# Designing a minibinder against an archaeal Aha1-like domain

The target is an archaeal protein containing an Activator of Hsp90 ATPase homologue 1/2-like C-terminal domain. The site considered here is a face of β-strands and its bordering loops, where hydrophobic side chains lie among polar and charged ones.

Target sequence: MAMSRPNLELVETARDRITIVADFPQLSPALLFDFWTSIDLLKKWWPPAAELQPELGGTYHFSWPKQDWHLRGKFSMFDRGKTLGFTWKWDHESIDVTRVTLLFHPMPNGGTKLTLLHEGYSKNSEAKKTRDEHIEGWTFFLRKLQEQGQEPKSLPS

The starting design is a helical minibinder of 72 residues: MTPEELFAEVRQEFEDVLAAGGDQDALHKVFLSGIARAGDLPSERVLPALSKLYWDAVAEHERRQREAAANQ

A model of the two together, with the target as the first chain:
């Protein structure tokens, strides 16, 4: 009976950057990458509605219809199973566009260690508060993503 | 420090880890250290360069592991 959750750690690398390292022992780098770039897989852990062109220079639009939240951006790096980069702008936030970079580091056991870097926050108090809110959001949703990948193997009870 | 100086230092650190027989976790720690030392350097230059250095080091690590396995 395994009681511990996979690692998820906020790493302080700069005050205007979010750095999170999270383990996905049941998801290979390629499969984890698809959870960020396939509409059907995205909807299992993150936005309830998604449109995207999963390629370098392609755009994306993630939405939460009940809240009328809209997240939009463009893929700036796209190397399947290795690196994904995209710009980040919520329609309702006043801060300027930020950028996310994901590094899919393979683990010896076939899983993935993900490094998430979220950058581009201005130095004002509004951006600092927004950065803190984004940390909370990332923590919540990355934990939901860690719950994926139980197939083909289910945890015994 | 300049981006070029950072890249040279991080490249050397990757090479040192590989020479010592370090694993992928050690390579990842070099990458995170590089990101931390970048500070205010332009991320549009730093992230692509450090990511390339990292993936080059991972490929070399895998190559050495294949060679070790082939020699058994």

All structures and changes in binding described here are computed, and none is measured. Each step mutates the best design so far and is compared with it. Mutations always refer to the binder.

## The second and third helices

The starting design has no reliably modelled position on the target, so its residues have no assignable contacts. Step 1 combines Q24S and L32E, both in helix 2. This binder is predicted to underperform the starting design in binding the target. Its placement remains uncertain, and the effects of shortening a polar side chain and charging a hydrophobic position cannot be separated.

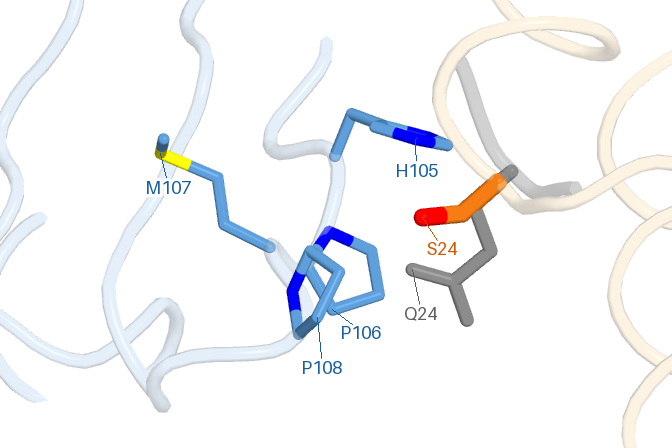
Q24S near target H105, P106, M107 and P108, with the old side chain gray, the new one orange and target residues blue. The close-ups each come from a single predicted structure, whose polar contacts are dashed; the text goes by what most predictions agree on, which may be fewer bonds.

Step 2 pairs L32E with D40S, in the loop between helices 2 and 3, where the aspartate likewise has no known partner. The pair likely disfavors complex formation. No dependable pose emerges. Suspicion falls on L32E, which this step shares with the first, but it is never tested alone.

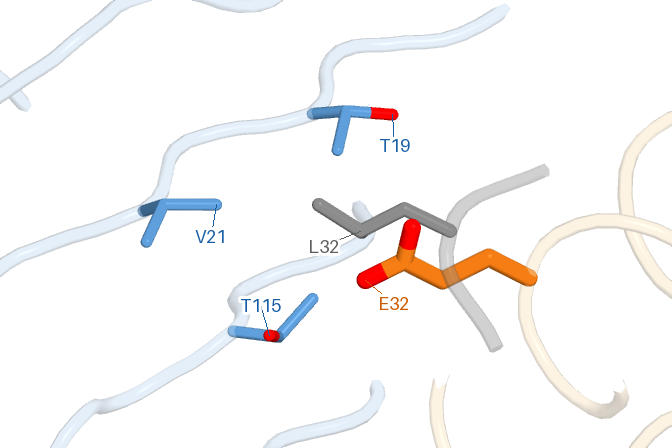
L32E near target T19, V21 and T115.

Step 3 makes I35F in helix 2 and Y54K in helix 3, again without known contacts for the original residues. Relative to the starting design, these mutations make the predicted interaction weaker. The binder still lacks a settled position, so there is no structural explanation.

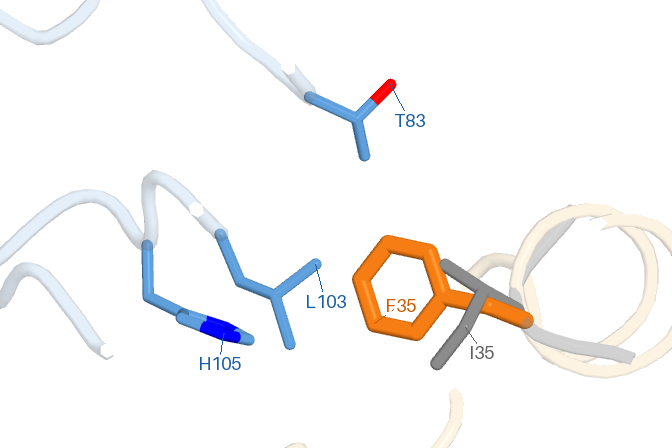
I35F near target T83, L103 and H105, with the old binder laid onto the new pose.

Step 4 introduces L47H, replacing a helix 3 leucine whose partners are undefined. Predicted affinity for the target holds. With the pose still unresolved, this says little about what the position needs in a well-formed interface.

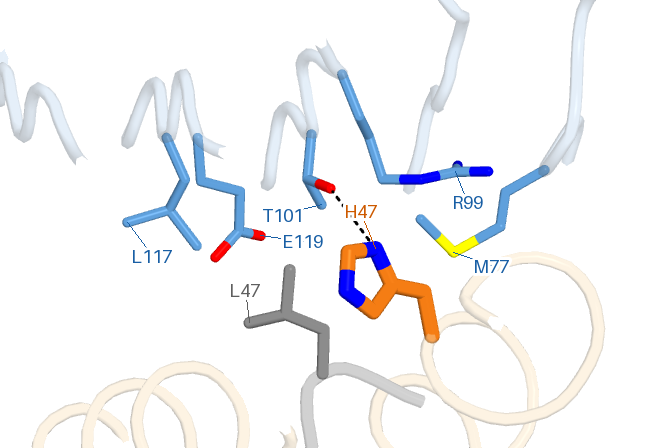
L47H near target M77, R99, T101, L117 and E119.

Step 5 applies I35F alone to the same unplaced binder. The variant roughly matches the starting design in predicted binding, and its placement is no clearer. This suggests that the loss in step 3 comes from Y54K, alone or in combination with the phenylalanine.

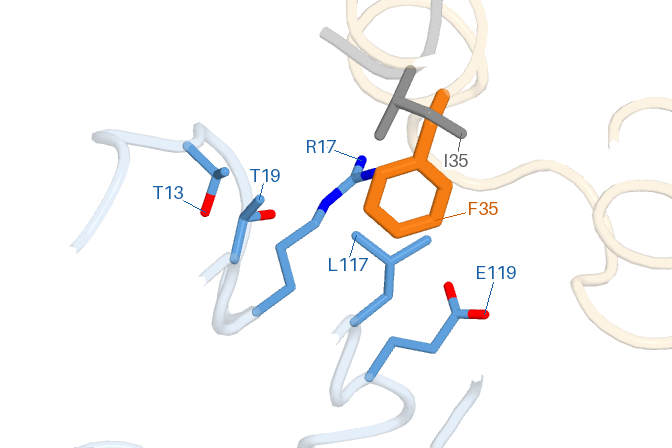
I35F near target T13, R17, T19, L117 and E119.

## The flanks of the interface

Step 6 makes Q24E, exchanging a helix 2 amide with no assigned partner for a similarly sized acid. The mutation likely favors complex formation. A pose can now be described, with a backbone hydrogen bond between binder E24 and target H105. That bond does not establish why the charge helps, although an acid near the beginning of a helix can stabilize it. Q24E is carried forward.

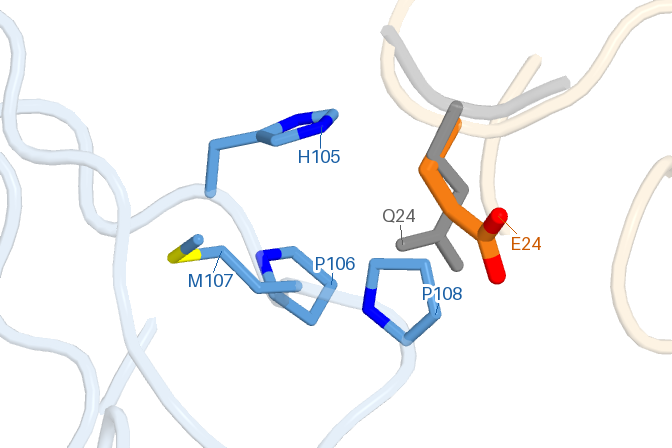
Q24E near target H105, P106, M107 and P108.

Step 7 reverses a charge in helix 3 with E62R, where the glutamate has no persistent contact with the target. Relative to the best design so far, this makes the predicted interaction much stronger. R62 hydrogen-bonds to the backbone of target M107, and the pose shifts. Binder F31 now packs against target T115, binder E44 against target M77, and binder L47 against target L103 in place of L117. Binder H28 gives up its contacts with target H105 and T115.

Arginine can reach a backbone carbonyl and donate a hydrogen bond, which glutamate cannot ordinarily do. The gain probably reflects both this and the reseating of the helices. E62R is kept.

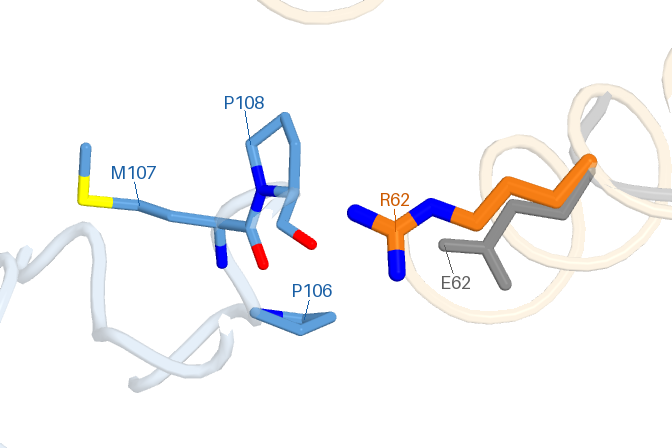
E62R near target P106, M107 and P108, with the old binder laid onto the new pose.

Step 8 combines A38L in the loop with V58A in helix 3. A38 has no lasting target contact, and V58 only grazes target P106. With both mutations, predicted affinity rises. L38 rests against target R17, while A58 makes no regular contact. Binder E24, I35 and L47 gain packing against target P108, T13 and L117, respectively. Binder L32 leaves target V21, and binder R62 loses its bond to target M107, lying instead by target P106 and P108.

Leucine may cover the aliphatic stem of the target arginine, and alanine may let helix 3 settle, but neither mutation is isolated. Both are carried forward.

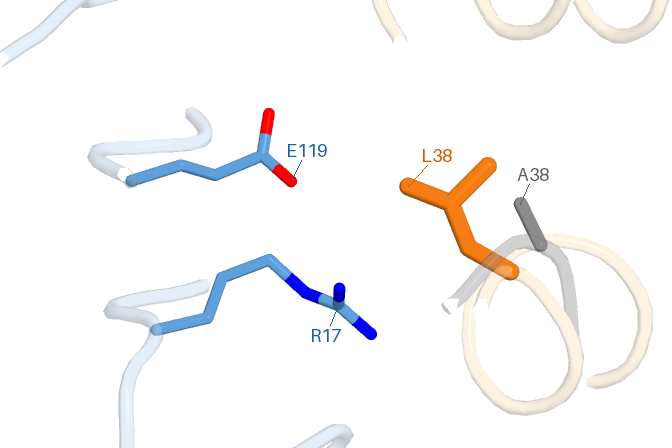
A38L near target R17 and E119.

Step 9 introduces I35Y. The isoleucine packs against target T13 and shares a backbone hydrogen bond with target R17. This binder is predicted to underperform the best design so far by a wide margin. Y35 lies against target R17 and L117 and hydrogen-bonds to target E119, but binder F31, A36 and L38 lose their packing on target T115, T13 and R17, respectively.

The ring seems to find new partners by displacing its neighbors. The neutral result for phenylalanine in step 5 comes from a binder with no defined pose, so it does not show that a ring fits here.

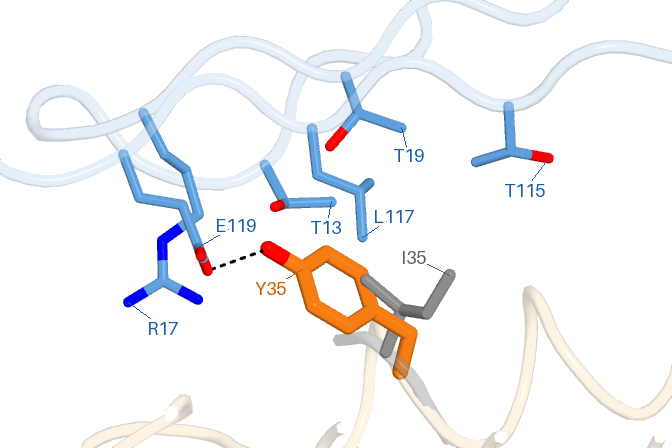
I35Y near target T13, R17, L117 and E119.

## The central strand face

Step 10 makes Y54F, removing the hydroxyl from a helix 3 tyrosine that packs against target H105. The mutation likely disfavors complex formation. F54 retains that packing and binder L32 regains target V21, while binder S51 loses its backbone hydrogen bond to target H105. The hydroxyl has no identified partner, and these contacts do not clearly explain the result.

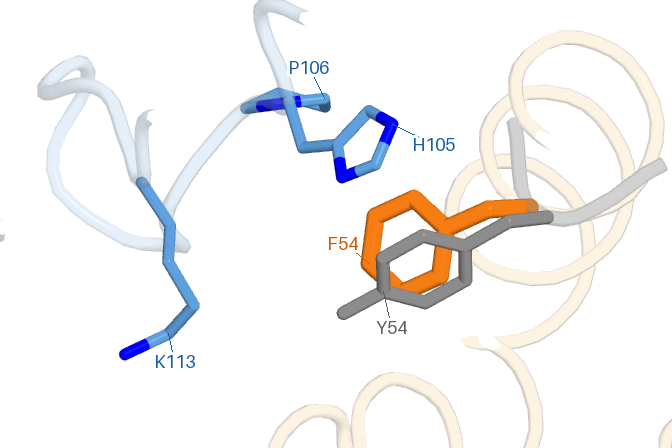
Y54F near target H105, P106 and K113.

Step 11 introduces H28T in helix 2, where the histidine lies against target V21 and K113. Relative to the best design so far, the predicted interaction is weaker. T28 touches target H105 instead, and binder D23 and E24 gain contacts along target P106 to P108. Further away, binder I35 and A36 leave target T13, and binder S51 loses its packing on target L103. Without the imidazole as a support, helix 2 may tip toward one end of the site.

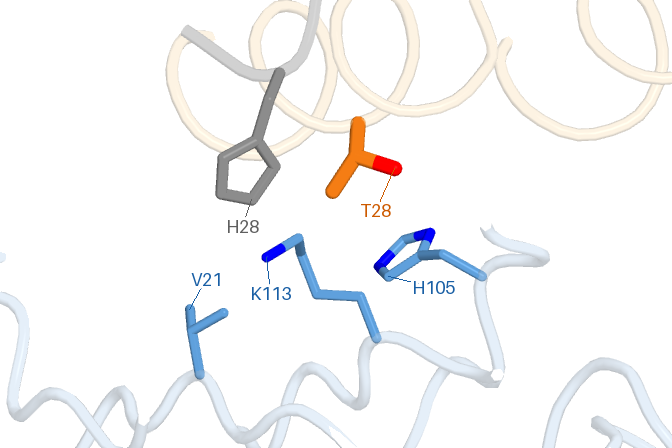
H28T near target V21, H105 and K113.

Step 12 makes F31L, replacing a helix 2 ring that spans target L103, H105 and T115. Predicted affinity holds. L31 merely brushes target H105, and the backbone bond between binder S51 and that histidine is lost. Binder H28, however, gains a hydrogen bond to target T115, and binder L32 packs against target V21. These neighbors may compensate for the smaller side chain. The design retains F31.

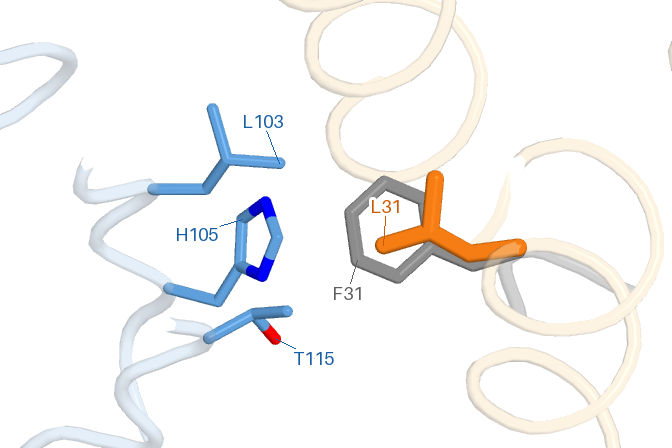
F31L near target L103, H105 and T115.

Step 13 introduces L47I, an isomeric change at a residue that sits against target T101 and L117. The variant falls far short of the best design so far in predicted binding. I47 keeps the same partners, but binder F31 loses target T115, and binder S51 loses both its packing on target L103 and its backbone bond to target H105. New contacts at binder H28 and L32 evidently do not compensate. Isoleucine branches closer to the backbone and suits helices less well, so it may disturb how helix 3 lies on the strands.

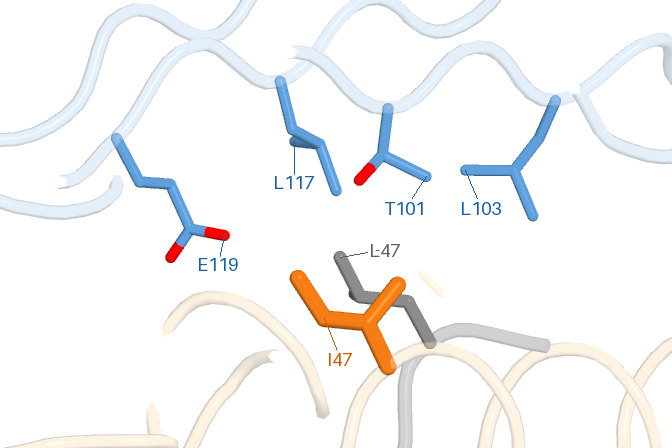
L47I near target T101, L103, L117 and E119.

Step 14 replaces the same leucine, still against target T101 and L117, through L47W. This likely disfavors complex formation strongly. The binder can no longer be placed reliably, perhaps because the indole is too large for the space. In the seated binder, position 47 appears sensitive to shape as well as size, a requirement that step 4 could not reveal without a defined pose.

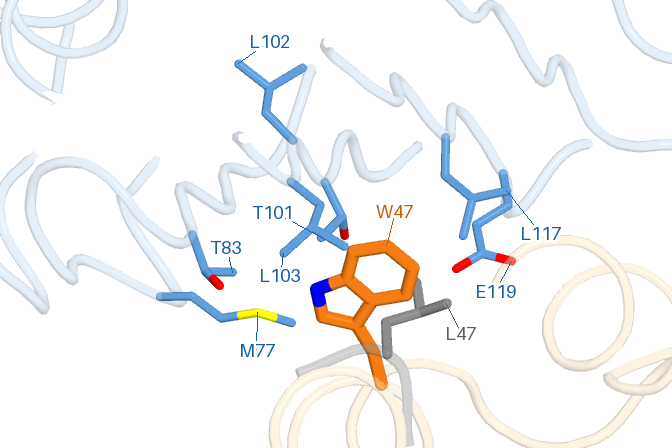
L47W near target M77, T101, L103 and L117.

## The surrounding contacts

Step 15 combines P48K and R62E in helix 3. P48 packs against target M77, while R62 hydrogen-bonds to the backbone of target P106 and packs against target P108. Together the mutations make the predicted interaction weaker. K48 reaches target M77 and T83, but E62 retains only a glancing contact with target P108.

Binder G39 and L41 gain backbone bonds to target R17 and E119, while binder L38 loses target R17, binder S43 its bond to target E119, and binder S51 its backbone bond to target H105. Given step 7, removal of the arginine is a plausible cause, though P48K may contribute.

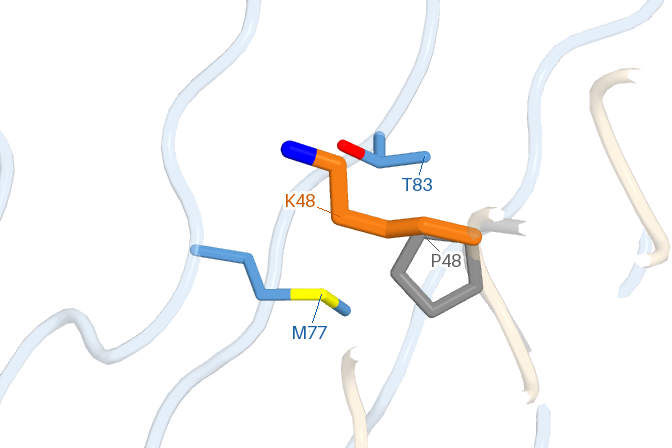
P48K near target M77 and T83.

Step 16 makes Y54L, returning to the tyrosine that rests on target H105. Predicted affinity stays about the same. L54 preserves that contact, while binder L32 gains target V21 and binder L38 leaves target R17. Neither the ring nor the hydroxyl seems essential, so the loss with phenylalanine cannot simply be blamed on the missing hydroxyl. Y54 stays.

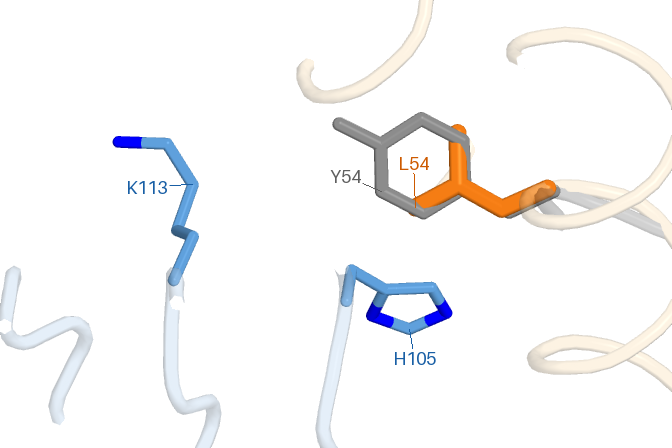
Y54L near target H105 and K113.

Step 17 introduces L38K at the loop leucine that lies against target R17. This binder is predicted to match the best design so far. K38 forms a salt bridge with target E119 but also brings its positive charge close to target R17, and the attraction and repulsion may cancel. Binder I35 and A36 leave target T13, while binder L32 meets target V21. The leucine is retained.

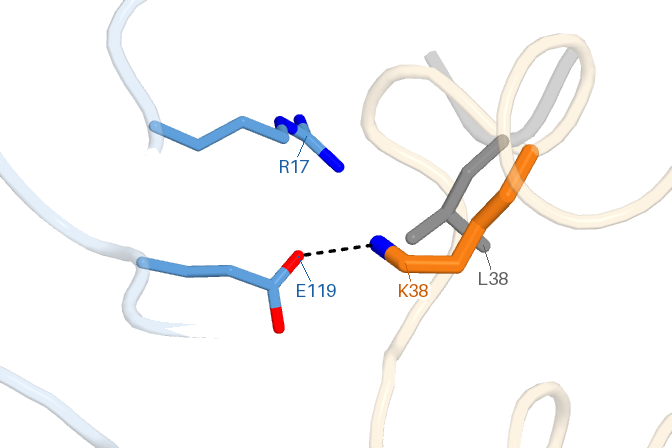
L38K near target R17 and E119.

Step 18 makes E44W in helix 3, where the glutamate packs against target M77. The mutation likely leaves complex formation unaffected. W44 makes only marginal contact with the methionine, and binder W55 loses its hydrogen bond to the backbone of target F104. The larger side chain apparently finds little extra surface to cover, and E44 remains.

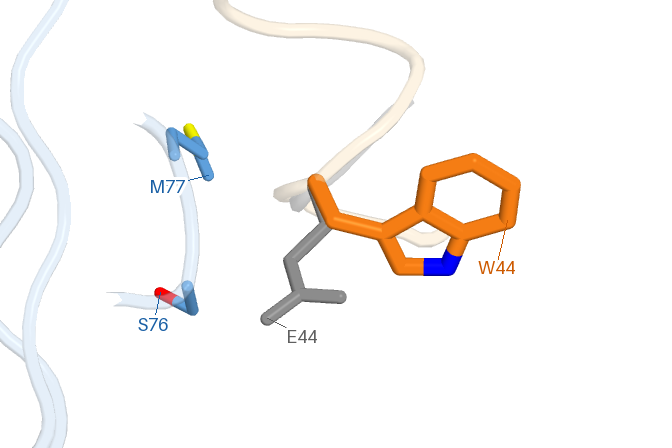
E44W near target S76 and M77.

Step 19 introduces H28Q at the histidine supported by target V21 and K113. Relative to the best design so far, the predicted interaction is much weaker. Q28 hydrogen-bonds to target H105 and T115 and packs against target H105 and K113, but it leaves target V21. Binder S51 loses its hydrogen bonding to target H105, and binder I35 its packing on target T13. Like threonine, glutamine turns toward target H105, which suggests that the original histidine helps keep both helices in place.

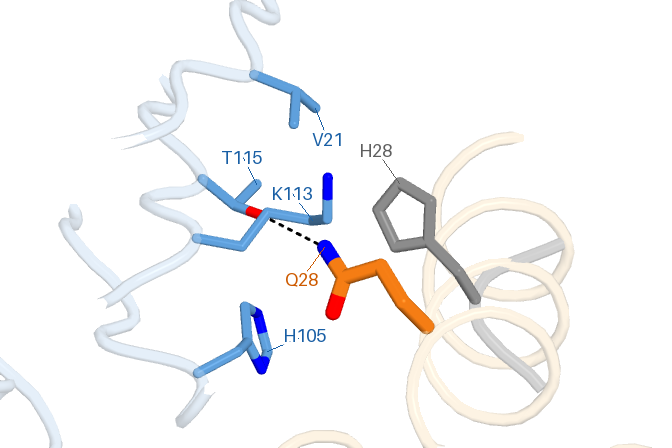
H28Q near target V21, H105, K113 and T115.

## What the target asks of a binder

The best design overall is the one from step 8, carrying Q24E, A38L, V58A and E62R. It has a confidently modelled interface and is predicted to bind far better than the starting design.

Final sequence: MTPEELFAEVRQEFEDVLAAGGDEDALHKVFLSGIARLGDLPSERVLPALSKLYWDAAAEHRRRQREAAANQ

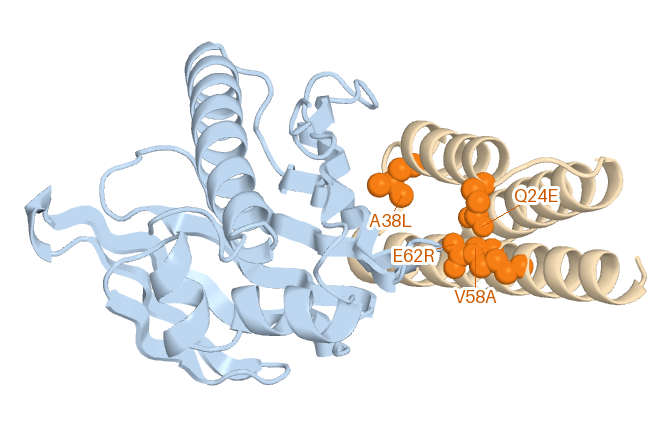
The final complex, with the target pale blue, the binder pale orange and side chains that differ from the start as orange spheres.

The predictions favor two helices laid across the strands and held at both flanks. On one flank, they favor binder E24 beside target P108 and binder R62 donating a hydrogen bond to the neighboring backbone. On the other, they favor a compact hydrophobic I35 against target T13. In the center, they favor leucine at binder position 47, against target T101 and L117, and histidine at position 28, against target V21 and K113.

Binder S51 hydrogen-bonds to target H105, binder W55 lies across target K82, H105 and P106, and binder S43 bonds to target E119, although none is tested by mutation. Other binder positions allow some choice: phenylalanine or leucine at 31, leucine or lysine at 38, glutamate or tryptophan at 44, and tyrosine or leucine at 54.

The predictions argue against β-branching or great bulk at 47, tyrosine at 35, threonine or glutamine at 28, phenylalanine at 54, and an acid at 62. A new hydrogen bond or salt bridge is not enough in itself, and the modelled interface fares best when a side chain fits without displacing its neighbors.